# A nanobody against a Streptomyces methyltransferase

The starting design is a nanobody (VHH) that sits across a helix and a neighboring strand of its target, a class I SAM-dependent methyltransferase from Streptomyces. Every structure and outcome here is a computed view of the interface, not a laboratory measurement.

Target sequence: MNVTETIEFLRSNALTFSARPGKLEVVHTMASRVEAAGVPGIFLEAGVAMGGSAIVIARTKARDRPLRLYDVFAMMPPPGDRDDEKSHADHTALLEGVVGREADRIYLEHSGDLLAFTRENMRRVGIDPDEAGIGFVKGLYEDTLRVDEPVAFAHIDCDWYDSVRLCVERIADRISPGGIVLFDDYVVYDGCRRAVHEWLGRDDRFRVIHADRTLAVQRTAG

Starting nanobody: QVQLQESGGGLVQAGGSLRLSCAASGNLSGVLFYGWYRQAPGKEREFVAGIEGERDTYYADSVKGRFTISRDNAKNTVYLQMNSLKPEDTAVYYCAVLRLGLEASPGSSFYWGQGTQVTVSS

Co-folded model of the target and the binder:
Amino acid sequence: MNVTETIEFLRSNALTFSARPGKLEVVHTMASRVEAAGVPGIFLEAGVAMGGSAIVIARTKARDRPLRLYDVFAMMPPPGDRDDEKSHADHTALLEGVVGREADRIYLEHSGDLLAFTRENMRRVGIDPDEAGIGFVKGLYEDTLRVDEPVAFAHIDCDWYDSVRLCVERIADRISPGGIVLFDDYVVYDGCRRAVHEWLGRDDRFRVIHADRTLAVQRTAG
Amino acid sequence: QVQLQESGGGLVQAGGSLRLSCAASGNLSGVLFYGWYRQAPGKEREFVAGIEGERDTYYADSVKGRFTISRDNAKNTVYLQMNSLKPEDTAVYYCAVLRLGLEASPGSSFYWGQGTQVTVSS
């Protein structure tokens, strides 16, 4: 199954919140650029849910490239005080089951064991989660996200201000020159955007390379 | 590249108002964000207010309800209206622009002005 067929499978089975064309294709494009440039380090994703974007990353990466997947693998934590009213409303609607999308319904159905569900979804597309260099790291980011090796590609899809800020604090110094950080929620959630702007305002090692519904930055050589 | 010039700083009594201006010039294609930051003596630079597009504004909690960011596209100018000023607002205020990076340009896509001093006396 190639990447195009993989994305079609994910969308047809509502295994991704990214039903509109664009977001998953950008994940593939950015991971591909990192592979083509031979950037050293691991791939990682913060915010995995049902495995949609993680599966695209796994399909795109070189076979021996380590991929680490960070999530609570359960119902997502609530937004914090620095997140806007939309963020809180979206989270409340999800908790109360007042949602209209098939992907939300499937997420809620499996929220008691998203780790098992994500691993099964990988198998459905012919990815062995045990043999593809894929590691699952279950828990809160403050407890689990400690990276002591180079990072070539990071997909930050954890929605809320505090989560995005923490992810950046933990990984920014580890991003190899030429490495890419992709922020899924840049447009949709003010908390994500605020955290990103605060970081980029004080860290001059990164250049914006993509800004259309999501934001990608690349570590410069200097 | 992008050049930024702040103006409008000065000395004001607590409870007073000031309006800062930031004139932007150079290559402004692909601008994603205009912002104001500030740095008080002995402290790190902190975010104050930002604007994306014409009306997508957001603010630090410490200034929300007192400060208003706006822009004039025809003049490539961003403003910060500061009302109900407090002594703790005393800082050097910096204009910033985030733009899509040029492939030939090393370093950050964030551009900074030289700053304008705001002093709020009690």

Numbering is sequential along each chain and follows no antibody scheme. The binder's framework and CDR2 cover the charged helix, where its E52 and D61 pair with target R193 and R194. Binder L32 in CDR1 and L98 and L100 in CDR3 gather around V208 on the target strand. Each round modifies the baseline, the best design so far.

## The helix face

Round 1 makes Y58D in CDR2, and the calculation favors it. The tyrosine's hydrogen bond to target H197 gives way to packing and a salt bridge with R194. Pairing with this arginine-bearing helix seems to outweigh two close approaches of like charges, binder D58 to target D190 and binder K64 to target R194. D58 enters the baseline.

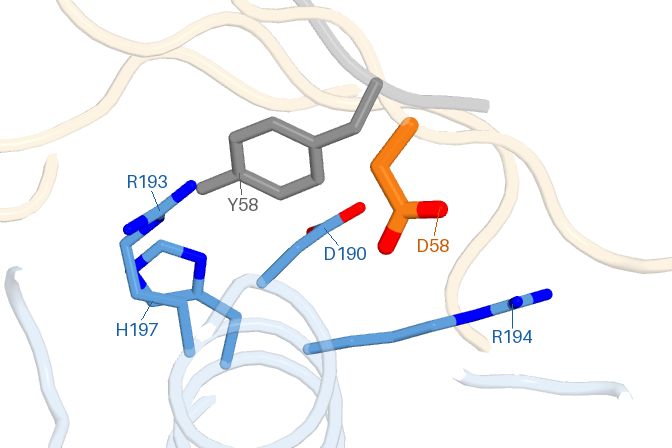
Y58D, with the old side chain in gray, the new one in orange, and target D190, R193, R194 and H197 in blue. These views use one predicted model apiece and draw its polar contacts as dashes; some don't hold up in repeat predictions, and the text doesn't count them.

In round 2, F33M in CDR1 is predicted to bind better and is kept. Both side chains rest against target H197, while binder F47 gains contact with target R194. The flexible methionine may let the neighboring surfaces settle closer.

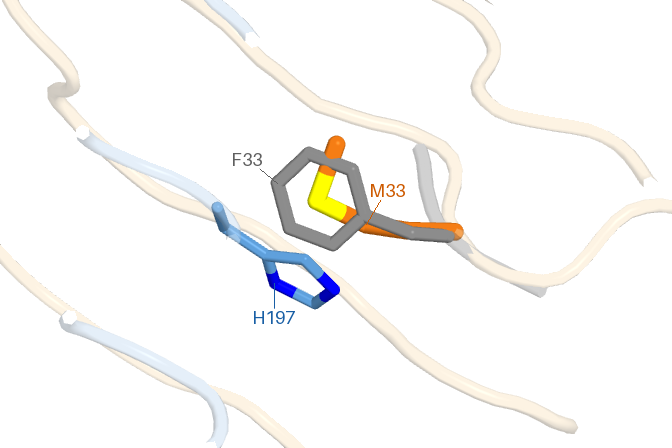
F33M beside target H197.

## The strand edge and the ends of the helix

Round 3 tries G101D in CDR3, which scores about level, so the baseline stands. Glycine makes a main-chain hydrogen bond with target V208, whereas aspartate only grazes that residue, and binder L102 loses its backbone bond to target R207. The contacts do not explain why these losses cost so little.

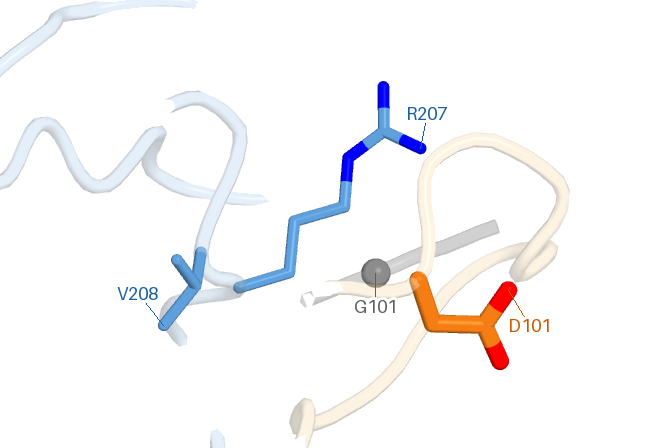
G101D with target R207 and V208.

D58R/F110N, in round 4, is strongly disfavored and is dropped. In the baseline, binder D58 now pairs with target R193. Arginine bridges to D190 instead, but brings positive charge close to R193 and R194. In CDR3, asparagine trades the phenylalanine's packing against target L200 and G201 for a hydrogen bond to the L200 backbone. Repulsion, lost nonpolar contact or both could be responsible.

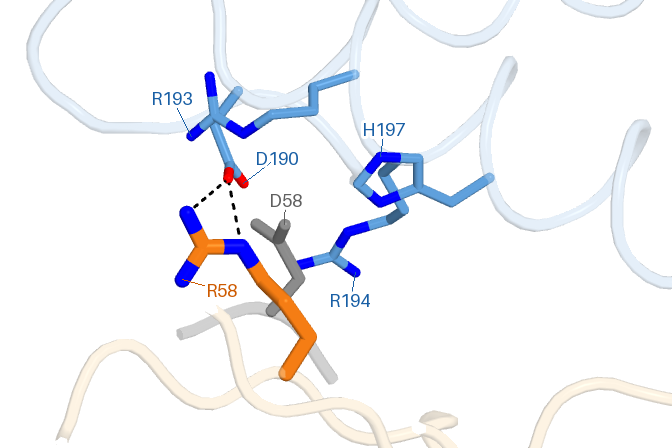
D58R among target D190, R193, R194 and H197.

Round 5 introduces L32N, which is predicted to bind far worse and is discarded. Leucine lies against target V208 and A211, but the variant cannot be placed on the target with confidence. Since asparagine is similar in size, its polarity is the likely problem at this nonpolar patch.

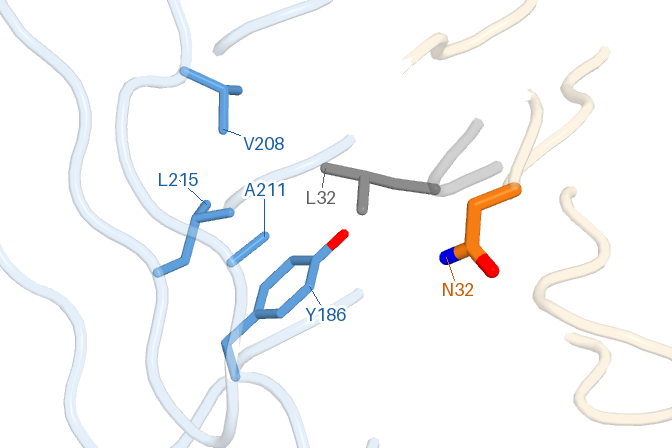
L32N, laid onto the earlier design's pose, with target Y186, V208, A211 and L215.

## CDR2 and CDR3, from helix to strand

Round 6 combines E52F/E103S/S108R, and the result is superior by the score. Binder position 52 gives up a salt bridge to target R193 and a hydrogen bond to H197, and lays its new ring against Y186, V187 and R193. Arginine offers a broad packing surface as well as a charge. In CDR3, position 103 still only brushes target R207, and position 108 loses its contact with target D204. All three mutations carry forward, though this round cannot divide the credit.

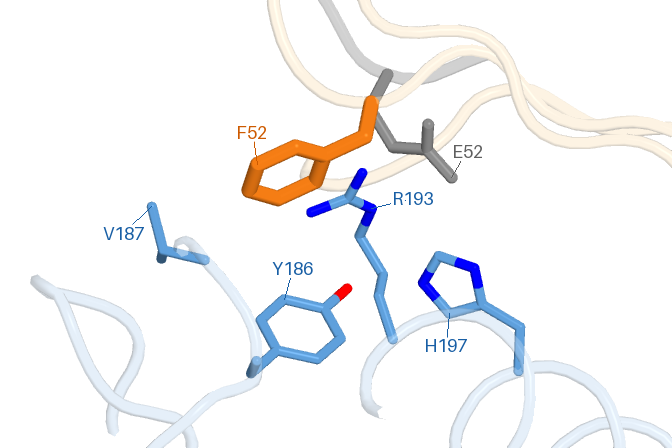
E52F with target Y186, V187, R193 and H197.

The calculation disfavors round 7, L32M/F52Q/L100Y, and the baseline holds. Binder M32 adds contact with target Y186, while Q52 leaves Y186 and V187 and hydrogen-bonds to R193. Binder Y100 reaches target A211 and bonds to the I209 backbone, but its neighbor G101 loses the main-chain bond to V208. The new contacts apparently fail to repay the losses, though no single mutation can be blamed.

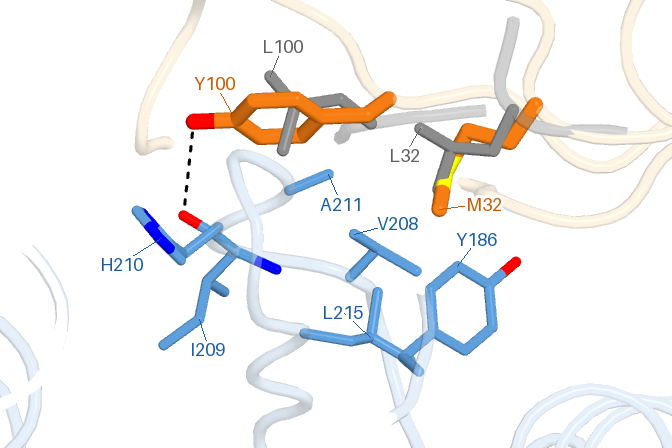
L100Y and L32M with target Y186, V208, I209, H210, A211 and L215.

In round 8, F52L/S103D/S109A is far inferior by the score and is set aside. Binder L52 no longer reaches target V187, and D103 makes a backbone hydrogen bond to target R207. Binder S109 lies against target R207 and V208 and bonds to the V208 backbone, whereas alanine shifts to L200 and a main-chain bond with F206. Losing the hydroxyl may unseat the loop, but that effect is not isolated.

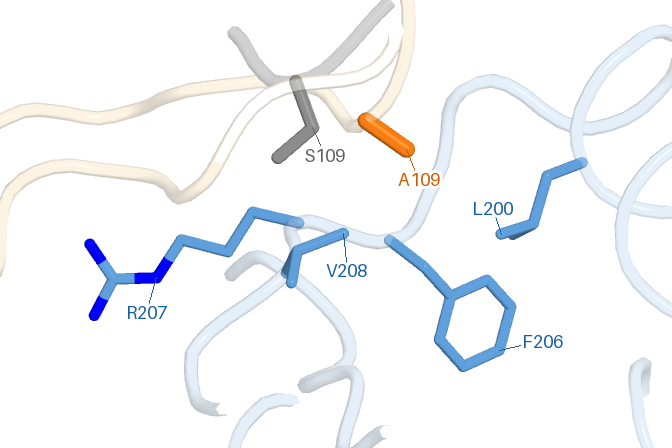
S109A with target L200, F206, R207 and V208.

Round 9 makes the reversion F52E, which is predicted to bind worse. Glutamate recovers its salt bridge to target R193 and hydrogen bond to H197, at the expense of contact with Y186 and V187. This single mutation suggests that nonpolar packing is worth more here than an ion pair, whose partners must shed water to meet. F52 stays.

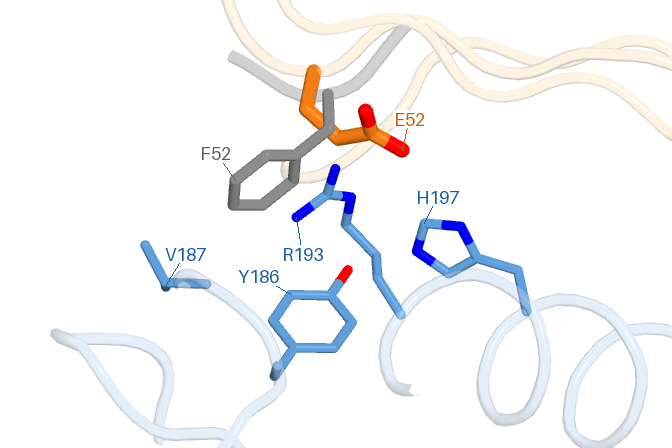
F52E with target Y186, V187, R193 and H197.

## Around target L200 and V208

Round 10 pairs G101D/F110M, which the calculation favors, and both join the baseline. This time binder D101 keeps the main-chain bond with target V208 and adds a salt bridge to R207. Binder M110 stays against target L200 but leaves G201. G101D alone is neutral in round 3, but on another baseline and without this bridge, so the gain could come from either mutation.

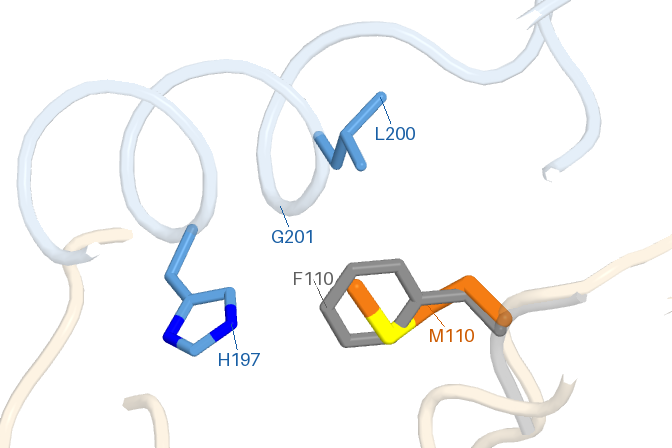
F110M near target H197, L200 and G201.

With L98F, round 11 is inferior by the score, so leucine remains. The ring keeps the contacts with target L200 and V208 and adds H197, while binder L102 gains target I209. These additions do not explain the decline, although a bulkier side chain may fit less comfortably between helix and strand.

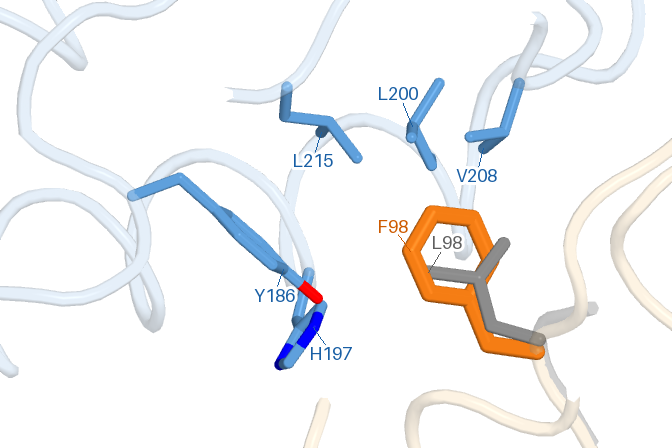
L98F among target Y186, H197, L200, V208 and L215.

Round 12, L32Y/D56S/P106D, is predicted to bind much worse and is not kept. Tyrosine extends to target Y186 and L215, while binder F52 loses target Y186 and V187, and binder L98 loses target L200. Binder positions 56 and 106 make little or no contact before or after. Crowding by the tyrosine is therefore plausible, though unproven.

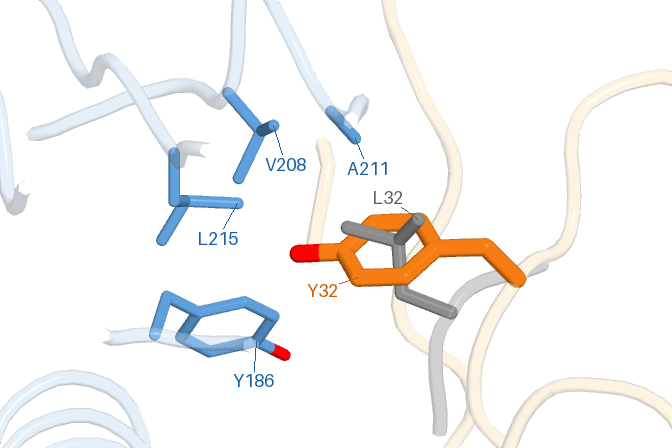
L32Y with target Y186, V208, A211 and L215.

In round 13, L32P/L98H is heavily disfavored, leaving the baseline intact. Both leucines touch target V208, and no reliable binding geometry emerges for the variant. Proline constrains the backbone and histidine adds polarity, so either could upset this nonpolar cluster.

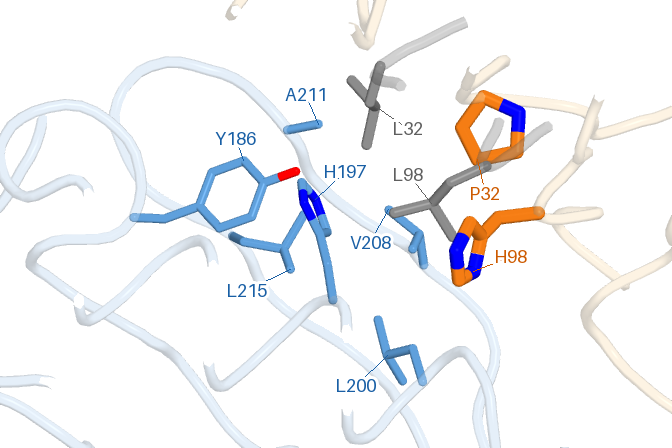
L98H and L32P with target Y186, H197, L200, V208, A211 and L215.

Round 14 tests L32I, and predicted binding is essentially unchanged. Isoleucine preserves contact with target V208 and A211 and also reaches Y186. The site appears to accept either aliphatic isomer, and the baseline keeps leucine.

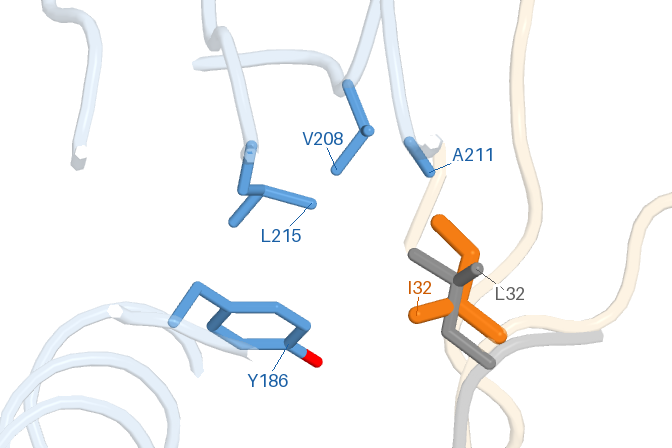
L32I with target Y186, V208, A211 and L215.

## Near target R193 and R207

The calculation is indifferent to round 15, D56Y in CDR2, which is not adopted. Both side chains merely skim target R193, which probably explains why so large a chemical change matters so little.

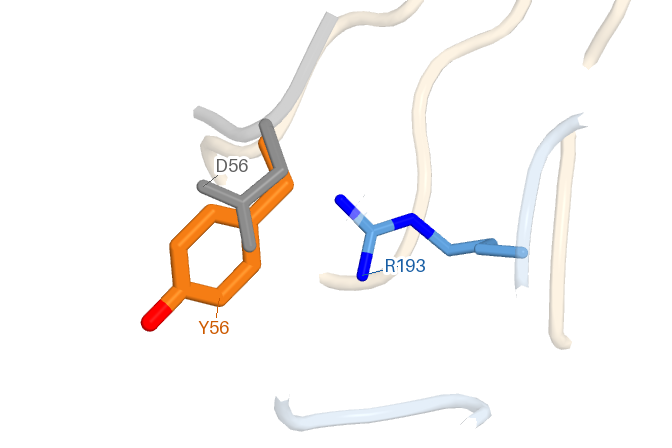
D56Y near target R193.

Round 16 makes F52M/G107Y and roughly ties with the baseline, which is retained. Methionine lies against target R193 and H197, leaving Y186 and V187, and binder D56 gains a salt bridge to R193. Binder position 107 stays at the margin of target R207. The phenylalanine's particular contacts thus seem replaceable, at least in this combination.

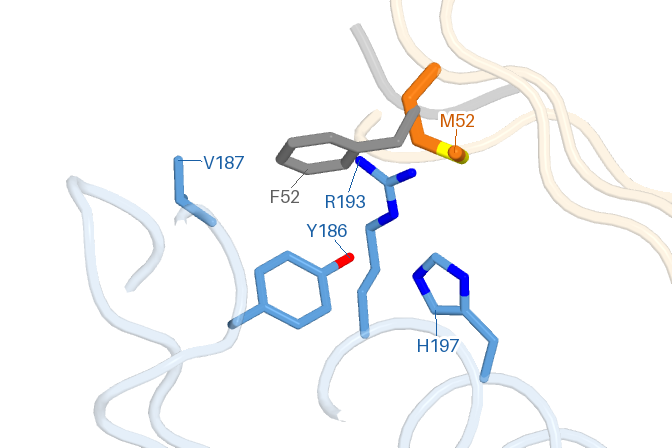
F52M with target Y186, V187, R193 and H197.

In round 17, S109R is predicted to bind far worse and is rejected. Serine's packing on target R207 and V208 and its bond to the V208 backbone give way to packing and a hydrogen bond at D204. Binder S103 also loses a backbone bond to target R207. Together with round 8, this suggests that the position needs a small side chain able to hydrogen-bond to the strand.

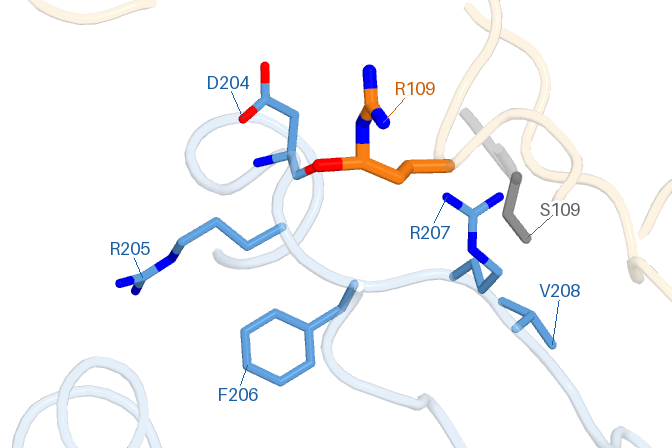
S109R with target D204, R205, F206, R207 and V208.

## The whole interface

The best design is the baseline from round 10, which carries F33M/E52F/Y58D/G101D/E103S/S108R/F110M. It is predicted to bind far better than the start, and its interface is modelled with confidence.

Final nanobody: QVQLQESGGGLVQAGGSLRLSCAASGNLSGVLMYGWYRQAPGKEREFVAGIFGERDTDYADSVKGRFTISRDNAKNTVYLQMNSLKPEDTAVYYCAVLRLDLSASPGRSMYWGQGTQVTVSS

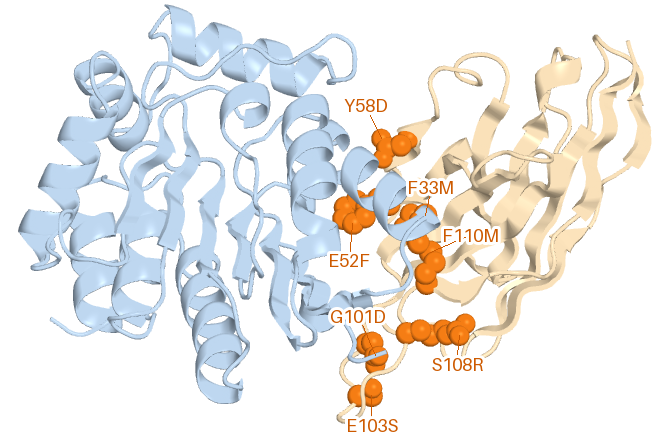
The final complex, with the target in pale blue, the binder in pale orange and the side chains that differ from the start as orange spheres.

The predictions favor a nonpolar cluster around target V208, with leucine or isoleucine at binder position 32 and leucine at 98, alongside L100. Along the strand, they favor serine at binder position 109, bonded to the V208 backbone, and the combination of D101 facing target R207 with M110 against target L200.

On the helix, they favor methionine at binder position 33 against target H197, a large nonpolar residue at 52 (phenylalanine, or perhaps methionine), and aspartate at 58 near target R193 and R194. The framework completes this face: its F47 lies on the helix, Y37 and W112 meet target G201, and E44 and D61 pair with target R202 and R82.

The clearest binder choices to avoid are asparagine at 32, glutamate at 52, phenylalanine at 98 and arginine at 109. Tyrosine or proline at 32, arginine at 58, histidine at 98, alanine at 109 and asparagine at 110 are also suspect, though tried only in combinations. Around the nonpolar cluster, the calculation appears to reward a side chain of matching size over one that simply touches more of the target.